Engineer: What is the target, and what is the starting design?

Analyst: The target is a GntR family transcriptional regulator from a Bacillota bacterium, possibly only one domain of it. This family typically binds DNA through a winged-helix domain. The binder is a nanobody, numbered here sequentially along the chain rather than by an antibody scheme.

Target sequence: MDIVLSSKSPLPIYKQIEECIKSDILSRKLKGDEPLPSIRQLASSLKISVITIKNAYEELEKDGFIYSCPGKGFYVCFFTEAQLRLYKKAIVKQTIENQMSYLRPMGISEEEIKDVFKNVK

Starting binder sequence: QVQLQESGGGLVQAGGSLRLSCAASGTTFGIGPSGWYRQAPGKERELVASIFGRTLTDYADSVKGRFTISRDNAKNTVYLQMNSLKPEDTAVYYCAVEKAQRRESDPSSLYWGQGTQVTVSS

The predicted pose of the binder on its target:
Amino acid sequence: MDIVLSSKSPLPIYKQIEECIKSDILSRKLKGDEPLPSIRQLASSLKISVITIKNAYEELEKDGFIYSCPGKGFYVCFFTEAQLRLYKKAIVKQTIENQMSYLRPMGISEEEIKDVFKNVK
Amino acid sequence: QVQLQESGGGLVQAGGSLRLSCAASGTTFGIGPSGWYRQAPGKERELVASIFGRTLTDYADSVKGRFTISRDNAKNTVYLQMNSLKPEDTAVYYCAVEKAQRRESDPSSLYWGQGTQVTVSS
Repeated sequence: MDIVLSSKSPLPIYKQIEECIKSDILSRKLKGDEPLPSIRQLASSLKISVITIKNAYEELEKDGFIYSCPGKGFYVCFFTEAQLRLYKKAIVKQTIENQMSYLRPMGISEEEIKDVFKNVK
Repeated sequence: QVQLQESGGGLVQAGGSLRLSCAASGTTFGIGPSGWYRQAPGKERELVASIFGRTLTDYADSVKGRFTISRDNAKNTVYLQMNSLKPEDTAVYYCAVEKAQRRESDPSSLYWGQGTQVTVSS
């Protein structure tokens, strides 16, 4: 598991960690029932506070990506391909809707946006 | 055993508001959708609102801007805030919750509430 943090990102550090782990789960780089590093191990490895890692792990658990076993640490939940596909579709939909809500008040027409999408690689 | 307790339905005049609650016991939320469906007499059950995790929301076009879905993981509860209610919103509203699956051997299930009536008078 490789976590890359960026000071240029607008996201708080804990959110960057959450998104990295989420991405690894969605891409199957982290598999179901796989152990995550302990909060202390990851905090030491990234040279950031334990509270920051704890917040990231708690958010992932609340969203159903990982689970805790008392005395043993945190593990990746099990997902079928169908579950991951549905979640990815929801991400795409929300991302596009957020961008449309940002663009519409600027007077950018739907035709202009559609034309740009024809050339997105 | 997963149990869903729905509440917050009732009779309200057009333009009014209701807040539906669906408290889940015996489970943790999964990554799949939790949400609300409704069924009016003589019609098919339709999705009203769904939420993946705490932030990825989806709404039927007929309720966008009027209804808000949210999730409180500490209380294991999904909420539907319904504002600017119209007579066409009259239906039985059903909560649906997907259980988190820890291991492949664990059971995976989508659970339904028994429904709560919402009636909007003109």

Engineer: How does the starting design sit?

Analyst: All structures and outcomes here are computed, not measured in a laboratory. In the model, the binder covers a target helix running from about Gln83 to Glu97, plus nearby loops and strands. From CDR1, binder Ile31 lies against target Gly64, Phe65, Phe79, Gln83 and Tyr87, while Pro33 touches Leu86. In CDR2, Phe52 and Leu56 cover the helix around Tyr87 and Ala90, Arg54 forms salt bridges with Glu59 and Asp63, and Asp58 forms one with Lys93. In CDR3, Gln101 and Arg102 pair through their backbones with target Phe78, and Glu98 hydrogen-bonds to Gln83.

Engineer: Trial 1 changes CDR1. Hypothetically, would Gly32→Phe with Pro33→Met make this binder worse at binding the target or better?

Analyst: Better, by prediction, so both mutations carry forward into a new parent. Gly32 has no steady target contact; Phe32 lies against target Phe65, Phe79 and Tyr87. Met33 loses proline's contact with Leu86, and Ile31 trades several side-chain contacts for backbone pairing with Lys62. An aromatic ring plausibly suits this aromatic patch, though the trial doesn't separate the two mutations.

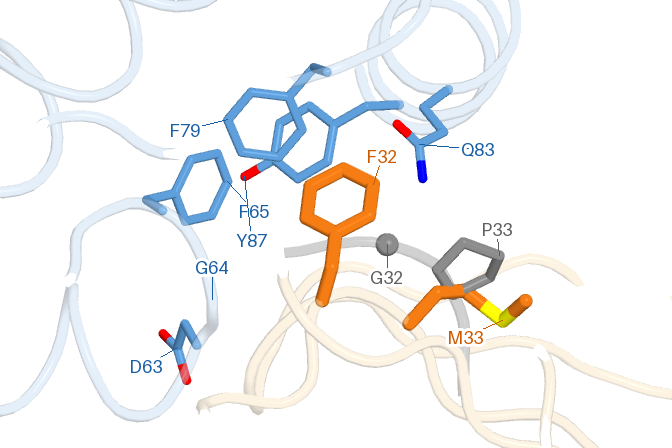
Close-up of Gly32→Phe and Pro33→Met near target Phe65, Phe79 and Tyr87, with old side chains gray, new ones orange and target residues blue. In every panel, a dashed line is a polar contact in that particular model; a bond that most other predictions lack is treated as absent in the text.

Engineer: Trial 2 pairs Thr57→Phe in CDR2 with Arg103→Gln in CDR3. Is the pair likely to strengthen binding?

Analyst: No, it probably weakens it, and by a large margin; the parent stays. Phe57 gains a backbone hydrogen bond to target Gln94, and Gln103 touches the target as lightly as arginine did. But the whole pose shifts, and Gln101 loses its backbone pairing with Phe78. That disruption may explain the drop, but neither mutation can be singled out.

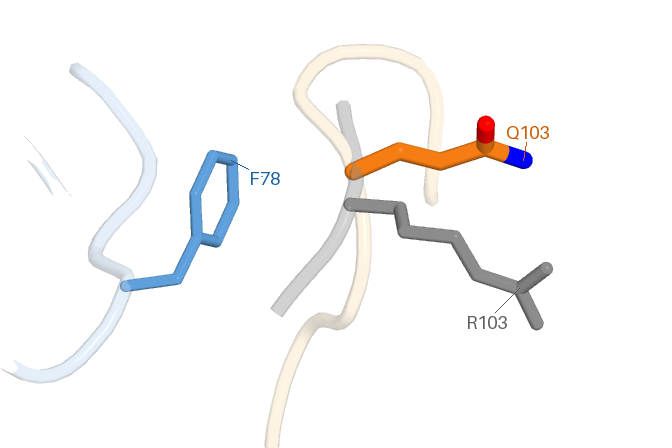
Close-up of Arg103→Gln beside target Phe78.

Engineer: Trial 3 joins Gly53→Lys in CDR2 to Gln101→Lys in CDR3. Which way should binding to the target move?

Analyst: Downward: binding is predicted to deteriorate, and the parent stays. Gly53 hardly meets the target, whereas Lys53 hydrogen-bonds to the backbone of Asp63 and touches Phe65 and Tyr87. Lys101 keeps glutamine's contacts with Phe78. Meanwhile, Ile31 and Thr55 lose backbone hydrogen bonds to target Lys62 and Gln94. Those losses may outweigh the new contacts, but the cause isn't isolated.

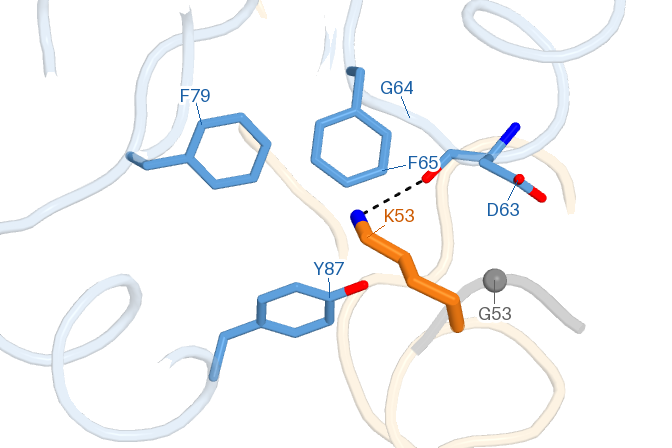
Close-up of Gly53→Lys near target Asp63, Phe65 and Tyr87.

Engineer: In trial 4, two glycines become tyrosines: Gly30→Tyr in CDR1 and Gly53→Tyr in CDR2. Hypothetically, does that make the binder worse or better?

Analyst: Worse, by prediction; the parent stays. Tyr30 gains a hydrogen bond to target Glu61, and Tyr53 gains one to the backbone of Asp63 plus contacts with Phe65 and Tyr87. In exchange, Phe32 leaves Phe65, Ala100 leaves Gly64, and Ile31 loses its pairing with Lys62. Perhaps the added bulk disturbs neighboring contacts; the trial can't say which tyrosine matters more.

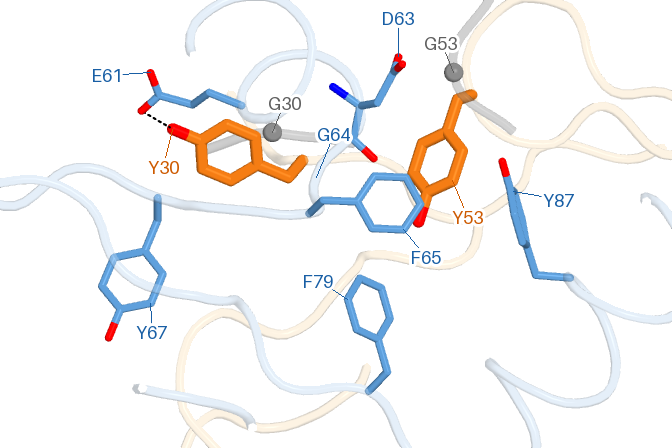
Close-up of Gly30→Tyr and Gly53→Tyr near target Glu61, Asp63, Phe65 and Tyr87.

Engineer: Trial 5 combines Phe29→Arg in CDR1 with Glu98→Leu in CDR3. Is that likely to strengthen binding?

Analyst: Yes, likely, so both mutations join the parent. Phe29 has no steady contact, while Arg29 forms a salt bridge with target Glu61. Leu98 gives up glutamate's hydrogen bond to Gln83 but still rests against that residue. Ile31 loses its backbone pairing with Lys62. The new pairing of opposite charges is a plausible contributor, but its share can't be separated from leucine's.

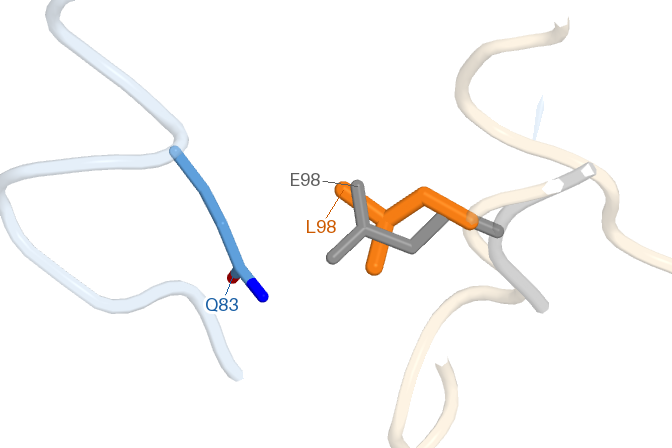
Close-up of Glu98→Leu beside target Gln83.

Engineer: Trial 6 tests Gly53→Asn alone in CDR2. What direction does the prediction give?

Analyst: Downward: binding is expected to deteriorate, and the parent stays. Asn53 touches target Asp63 and hydrogen-bonds to Tyr87, and Arg54 regains salt bridges with Glu59 and Asp63. The only listed loss is Thr55's backbone hydrogen bond to Gln94. On balance the contacts don't explain the result; a cost of replacing the small glycine is one possibility.

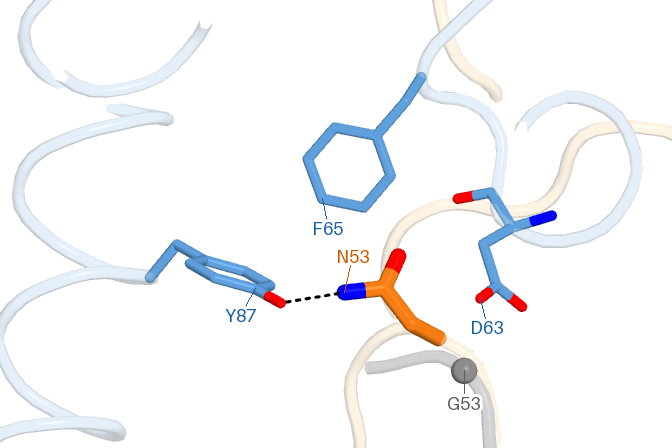
Close-up of Gly53→Asn near target Asp63, Phe65 and Tyr87.

Engineer: Trial 7 puts Phe32→Ile in CDR1 together with Leu56→Tyr in CDR2. Would this hypothetically be worse or better for binding?

Analyst: Worse, according to the prediction; the parent stays. Ile32 still reaches target Phe65, Phe79 and Tyr87, but without an aromatic ring. Tyr56 keeps Ile91 and Gln94 while losing Tyr87 and Ala90, and neighboring Phe52 loses Leu86 and Ala90. Reduced nonpolar contact along the helix may contribute, though the two mutations remain entangled.

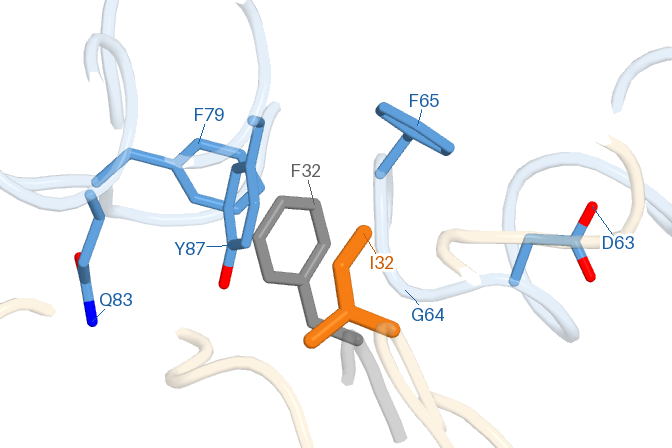
Close-up of Phe32→Ile near target Phe65, Phe79, Gln83 and Tyr87.

Engineer: Trial 8 is a single mutation in CDR2, Phe52→Leu. Is it likely to strengthen binding?

Analyst: No, it probably weakens it, and the parent stays. Phe52 touches target Leu86, Tyr87 and Ala90; Leu52 keeps the first two but loses Ala90. Nearby, Asp58 also leaves Ala90, and Tyr59 loses a backbone hydrogen bond to Lys93. Leucine's smaller, non-aromatic side chain probably covers this helix less well.

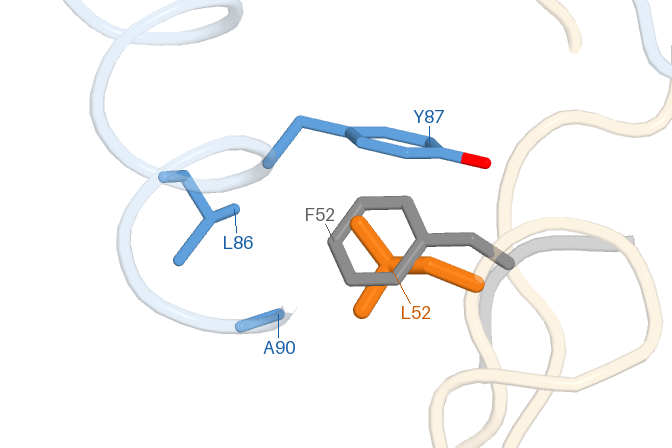
Close-up of Phe52→Leu near target Leu86, Tyr87 and Ala90.

Engineer: Trial 9 moves to CDR3 with Ala100→Pro. Which way does binding go?

Analyst: Upward: binding is predicted to improve, and proline enters the parent. Ala100 touches target Gly64 and Cys77; Pro100 keeps both and adds Phe79. Arg103 now rests against Tyr67, while Arg102 loses its backbone pairing with Phe78 and Glu104 loses contact there. Proline's larger nonpolar surface may help against Phe79.

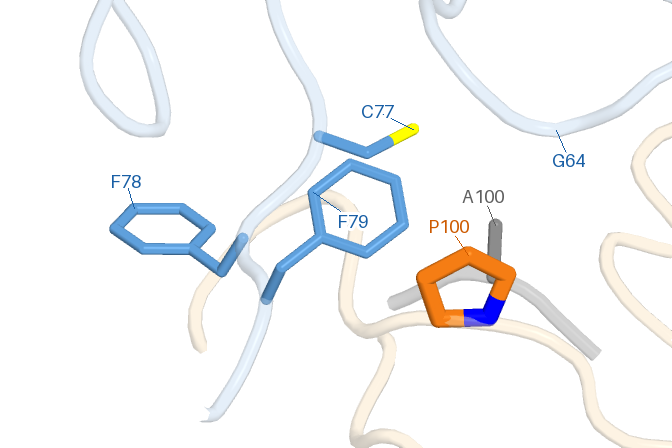
Close-up of Ala100→Pro near target Gly64, Cys77, Phe78 and Phe79.

Engineer: Trial 10 joins Phe32→Tyr in CDR1 to Ser108→Arg in CDR3. Hypothetically, is the binder worse or better?

Analyst: Neither better nor worse, by prediction; the parent stays. Tyr32 preserves phenylalanine's contacts with target Phe65, Phe79, Gln83 and Tyr87, and hydrogen-bonds to the backbone of Gln83. Arg108, however, loses serine's hydrogen bond to Gln83 and finds no steady contact. The gain and loss may offset each other, though the pair doesn't prove it.

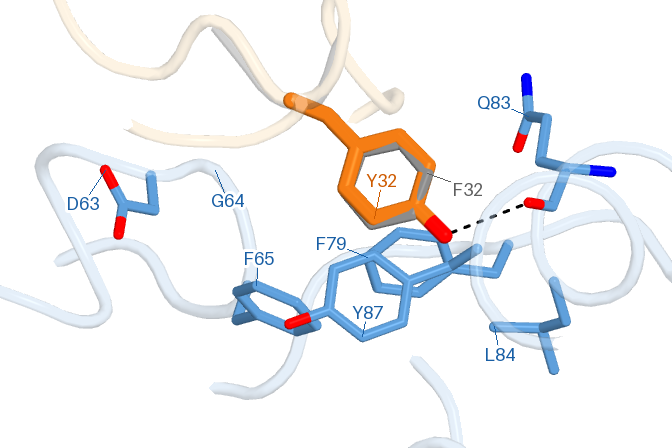
Close-up of Phe32→Tyr near target Phe65, Phe79, Gln83 and Tyr87.

Engineer: Trial 11 tests Ile31→Tyr in CDR1 with Arg102→His in CDR3. Is binding likely to strengthen?

Analyst: No, it probably weakens, and the parent stays. Ile31 has only slight target contact by now, and Tyr31 does no better. His102 still rests against target Tyr67. Around them, Pro100 loses Phe79 and Arg103 loses Tyr67, although Glu104 regains Phe78. Those CDR3 losses may matter, but they can't be assigned to one mutation.

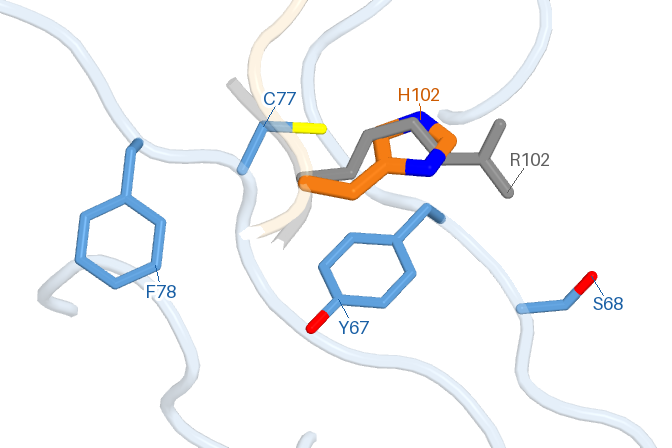
Close-up of Arg102→His near target Tyr67, Ser68, Cys77 and Phe78.

Engineer: Trial 12 places two mutations in CDR2, Phe52→Leu and Thr55→Gln. What change in binding is expected?

Analyst: Downward, and steeply, by prediction; the parent stays. Leu52 again loses phenylalanine's contact with target Ala90. Gln55 loses threonine's backbone hydrogen bond to Gln94, and Tyr59 loses its own to Lys93. Arg54 gains a salt bridge with Glu18 but sits near like-charged Lys15. Lost contact along the helix is a plausible reason, with the separate contributions unresolved.

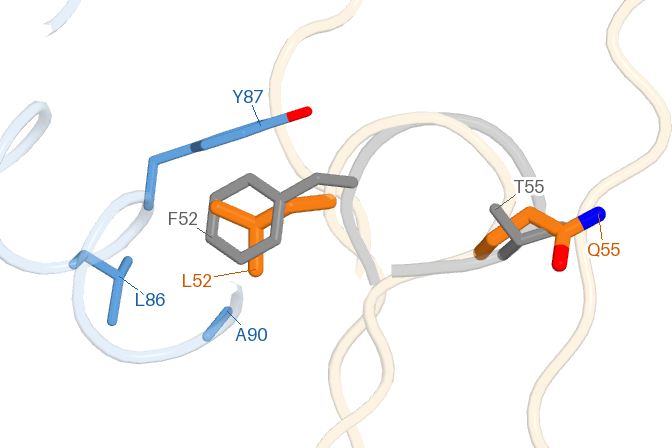
Close-up of Phe52→Leu and Thr55→Gln near target Leu86, Tyr87 and Ala90.

Engineer: Trial 13 pairs Thr55→Asp in CDR2 with Leu98→Arg in CDR3. Would that hypothetically be better or worse?

Analyst: Worse, by prediction; the parent stays. Asp55 loses the backbone hydrogen bond to target Gln94 and only grazes that residue. Arg98 still lies against Gln83, as leucine does, while Arg103 loses Tyr67. The missing hydrogen bond may contribute, but the swap to arginine happens at the same time.

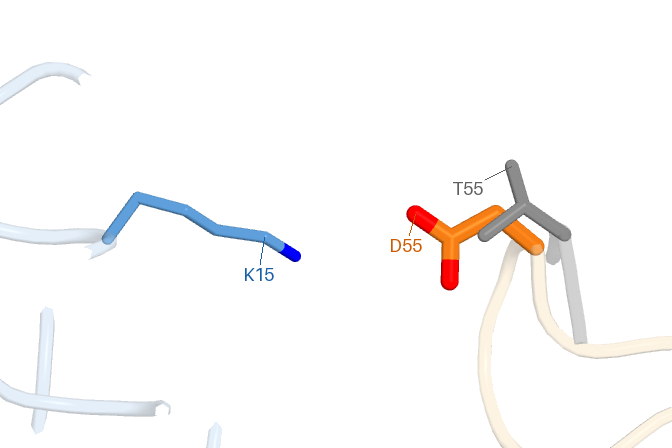
Close-up of Thr55→Asp with target Lys15.

Engineer: Trial 14 changes CDR1 twice, Gly30→Leu and Phe32→Glu. Is this likely to strengthen binding?

Analyst: No, it probably weakens it severely, and the parent stays. Phe32 covers target Phe65, Phe79, Gln83 and Tyr87, but with Leu30 and Glu32 the model no longer settles on a reliable placement, so there are no new contacts to interpret. A charged glutamate is plausibly a poor match for that aromatic patch, though Leu30 could also contribute.

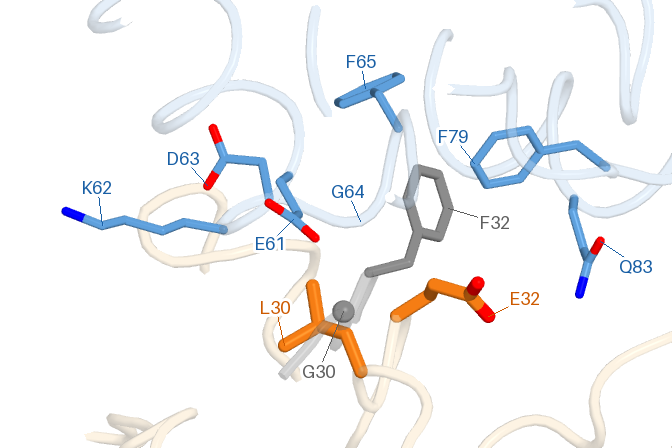
Close-up of Gly30→Leu and Phe32→Glu near target Glu61, Phe65, Phe79 and Gln83.

Engineer: Trial 15 is Leu56→Ile alone in CDR2. Which direction is predicted?

Analyst: Downward: binding is expected to deteriorate, and the parent stays. Ile56 keeps target Tyr87, Ala90 and Ile91 but loses Gln94. Pro100 also leaves Gly64, while Glu104 gains Phe78. Both side chains are nonpolar, so the difference probably lies in shape: isoleucine's branching seems to fit this spot less well.

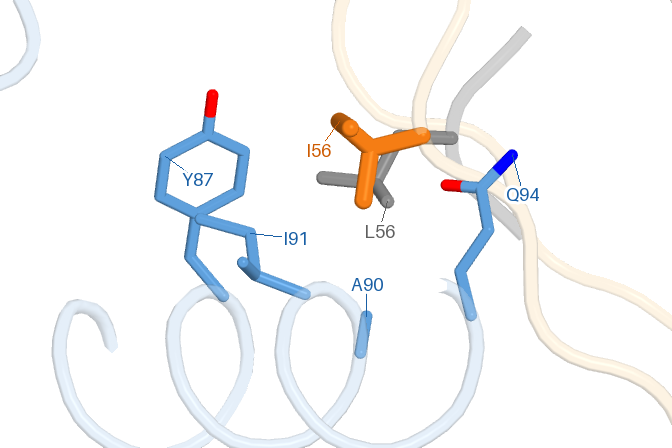
Close-up of Leu56→Ile near target Tyr87, Ala90, Ile91 and Gln94.

Engineer: Trial 16 tests Arg103→Trp alone in CDR3. Hypothetically, worse or better?

Analyst: Worse, by prediction; the parent stays. Arg103 rests against target Tyr67, whereas Trp103 merely brushes Asp33 and Phe78. Tryptophan's large ring apparently finds no good place here, so its extra size brings no compensating contact.

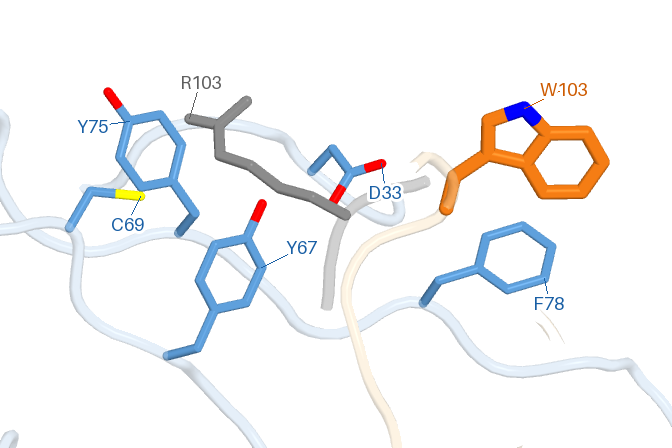
Close-up of Arg103→Trp near target Asp33, Tyr67 and Phe78.

Engineer: Trial 17 returns to CDR1 with Phe32→Pro alone. Is it likely to strengthen binding?

Analyst: No, it probably weakens it by a large margin, and the parent stays. Pro32 keeps target Phe79 and touches Gly64, but loses Phe65, Gln83 and Tyr87. The pose shifts, and Arg29 gives up its salt bridge with Glu61. Proline lacks the aromatic ring that covers this patch, which plausibly accounts for much of the loss.

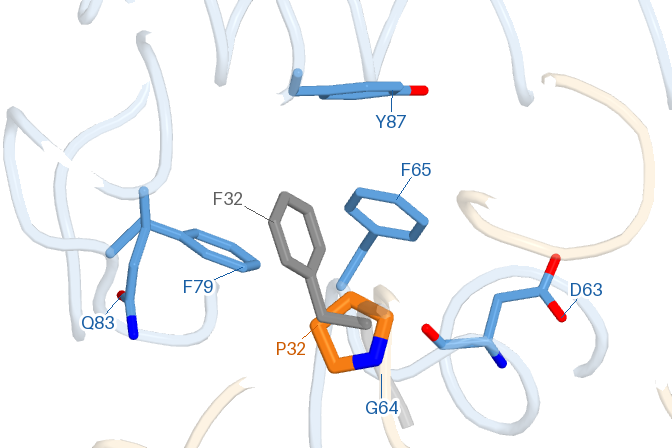
Close-up of Phe32→Pro near target Phe65, Phe79, Gln83 and Tyr87.

Engineer: Trial 18 makes Phe52→Tyr in CDR2. What direction does binding take?

Analyst: No directional change is predicted, so the parent stays. Tyr52 keeps target Tyr87 and Ala90 but loses Leu86, while Thr57 gains a hydrogen bond to Gln94. Retaining an aromatic ring may be what preserves the fit.

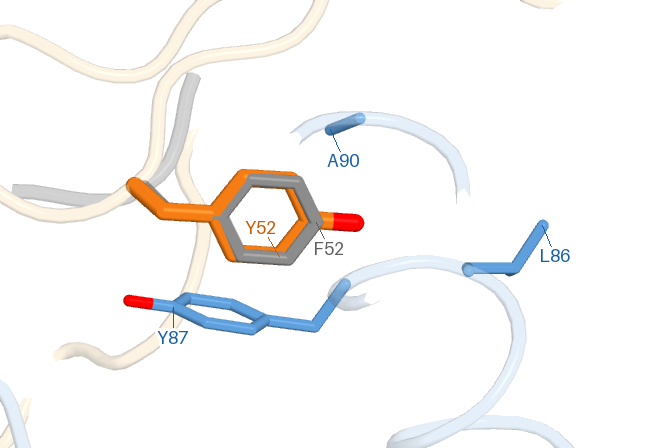
Close-up of Phe52→Tyr near target Leu86, Tyr87 and Ala90.

Engineer: Which design is best overall?

Analyst: The parent from trial 9, carrying Phe29→Arg, Gly32→Phe, Pro33→Met, Glu98→Leu and Ala100→Pro. It is predicted to bind far better than the starting design, with a confidently modelled interface. Whether it really binds is unknown.

Final binder sequence: QVQLQESGGGLVQAGGSLRLSCAASGTTRGIFMSGWYRQAPGKERELVASIFGRTLTDYADSVKGRFTISRDNAKNTVYLQMNSLKPEDTAVYYCAVLKPQRRESDPSSLYWGQGTQVTVSS

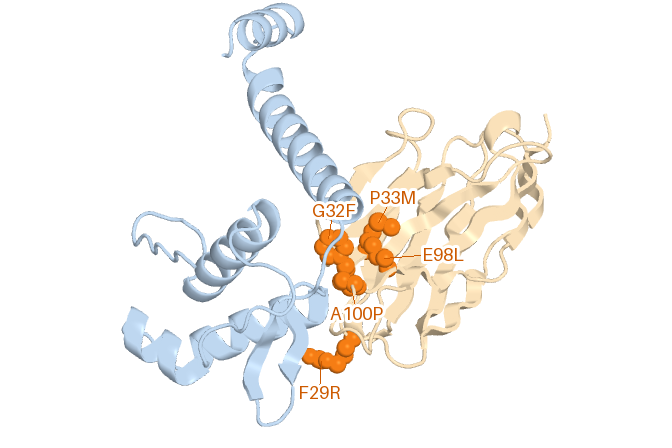
The whole final complex, with the target pale blue, the binder pale orange and the side chains that differ from the start shown as orange spheres.

Engineer: What does this target want from a binder?

Analyst: The predictions favor an aromatic side chain at binder position 32, facing target Phe65, Phe79, Gln83 and Tyr87. Phenylalanine serves there, and tyrosine looks tolerable; proline does badly alone, and glutamate and isoleucine do poorly in pairs. Position 52 also favors an aromatic ring against the helix, with phenylalanine and tyrosine about equal and leucine weaker. Leucine is preferred at 56, where isoleucine loses ground alone and tyrosine does so in a pair.

In CDR3, proline at 100 is favored against Gly64, Cys77 and Phe79, and arginine at 103 over tryptophan. Arginine at 29, facing Glu61, and leucine at 98, against Gln83, look useful, but they arrive together, so their separate value is uncertain. Thr55 seems worth keeping for its backbone hydrogen bond to Gln94, though both replacements are tested only in pairs.

The predictions advise against filling position 53: asparagine lowers the ranking alone, and lysine and tyrosine do so in pairs, despite added contacts. More contacts, then, don't guarantee a better prediction; a new side chain has to preserve the ones around it.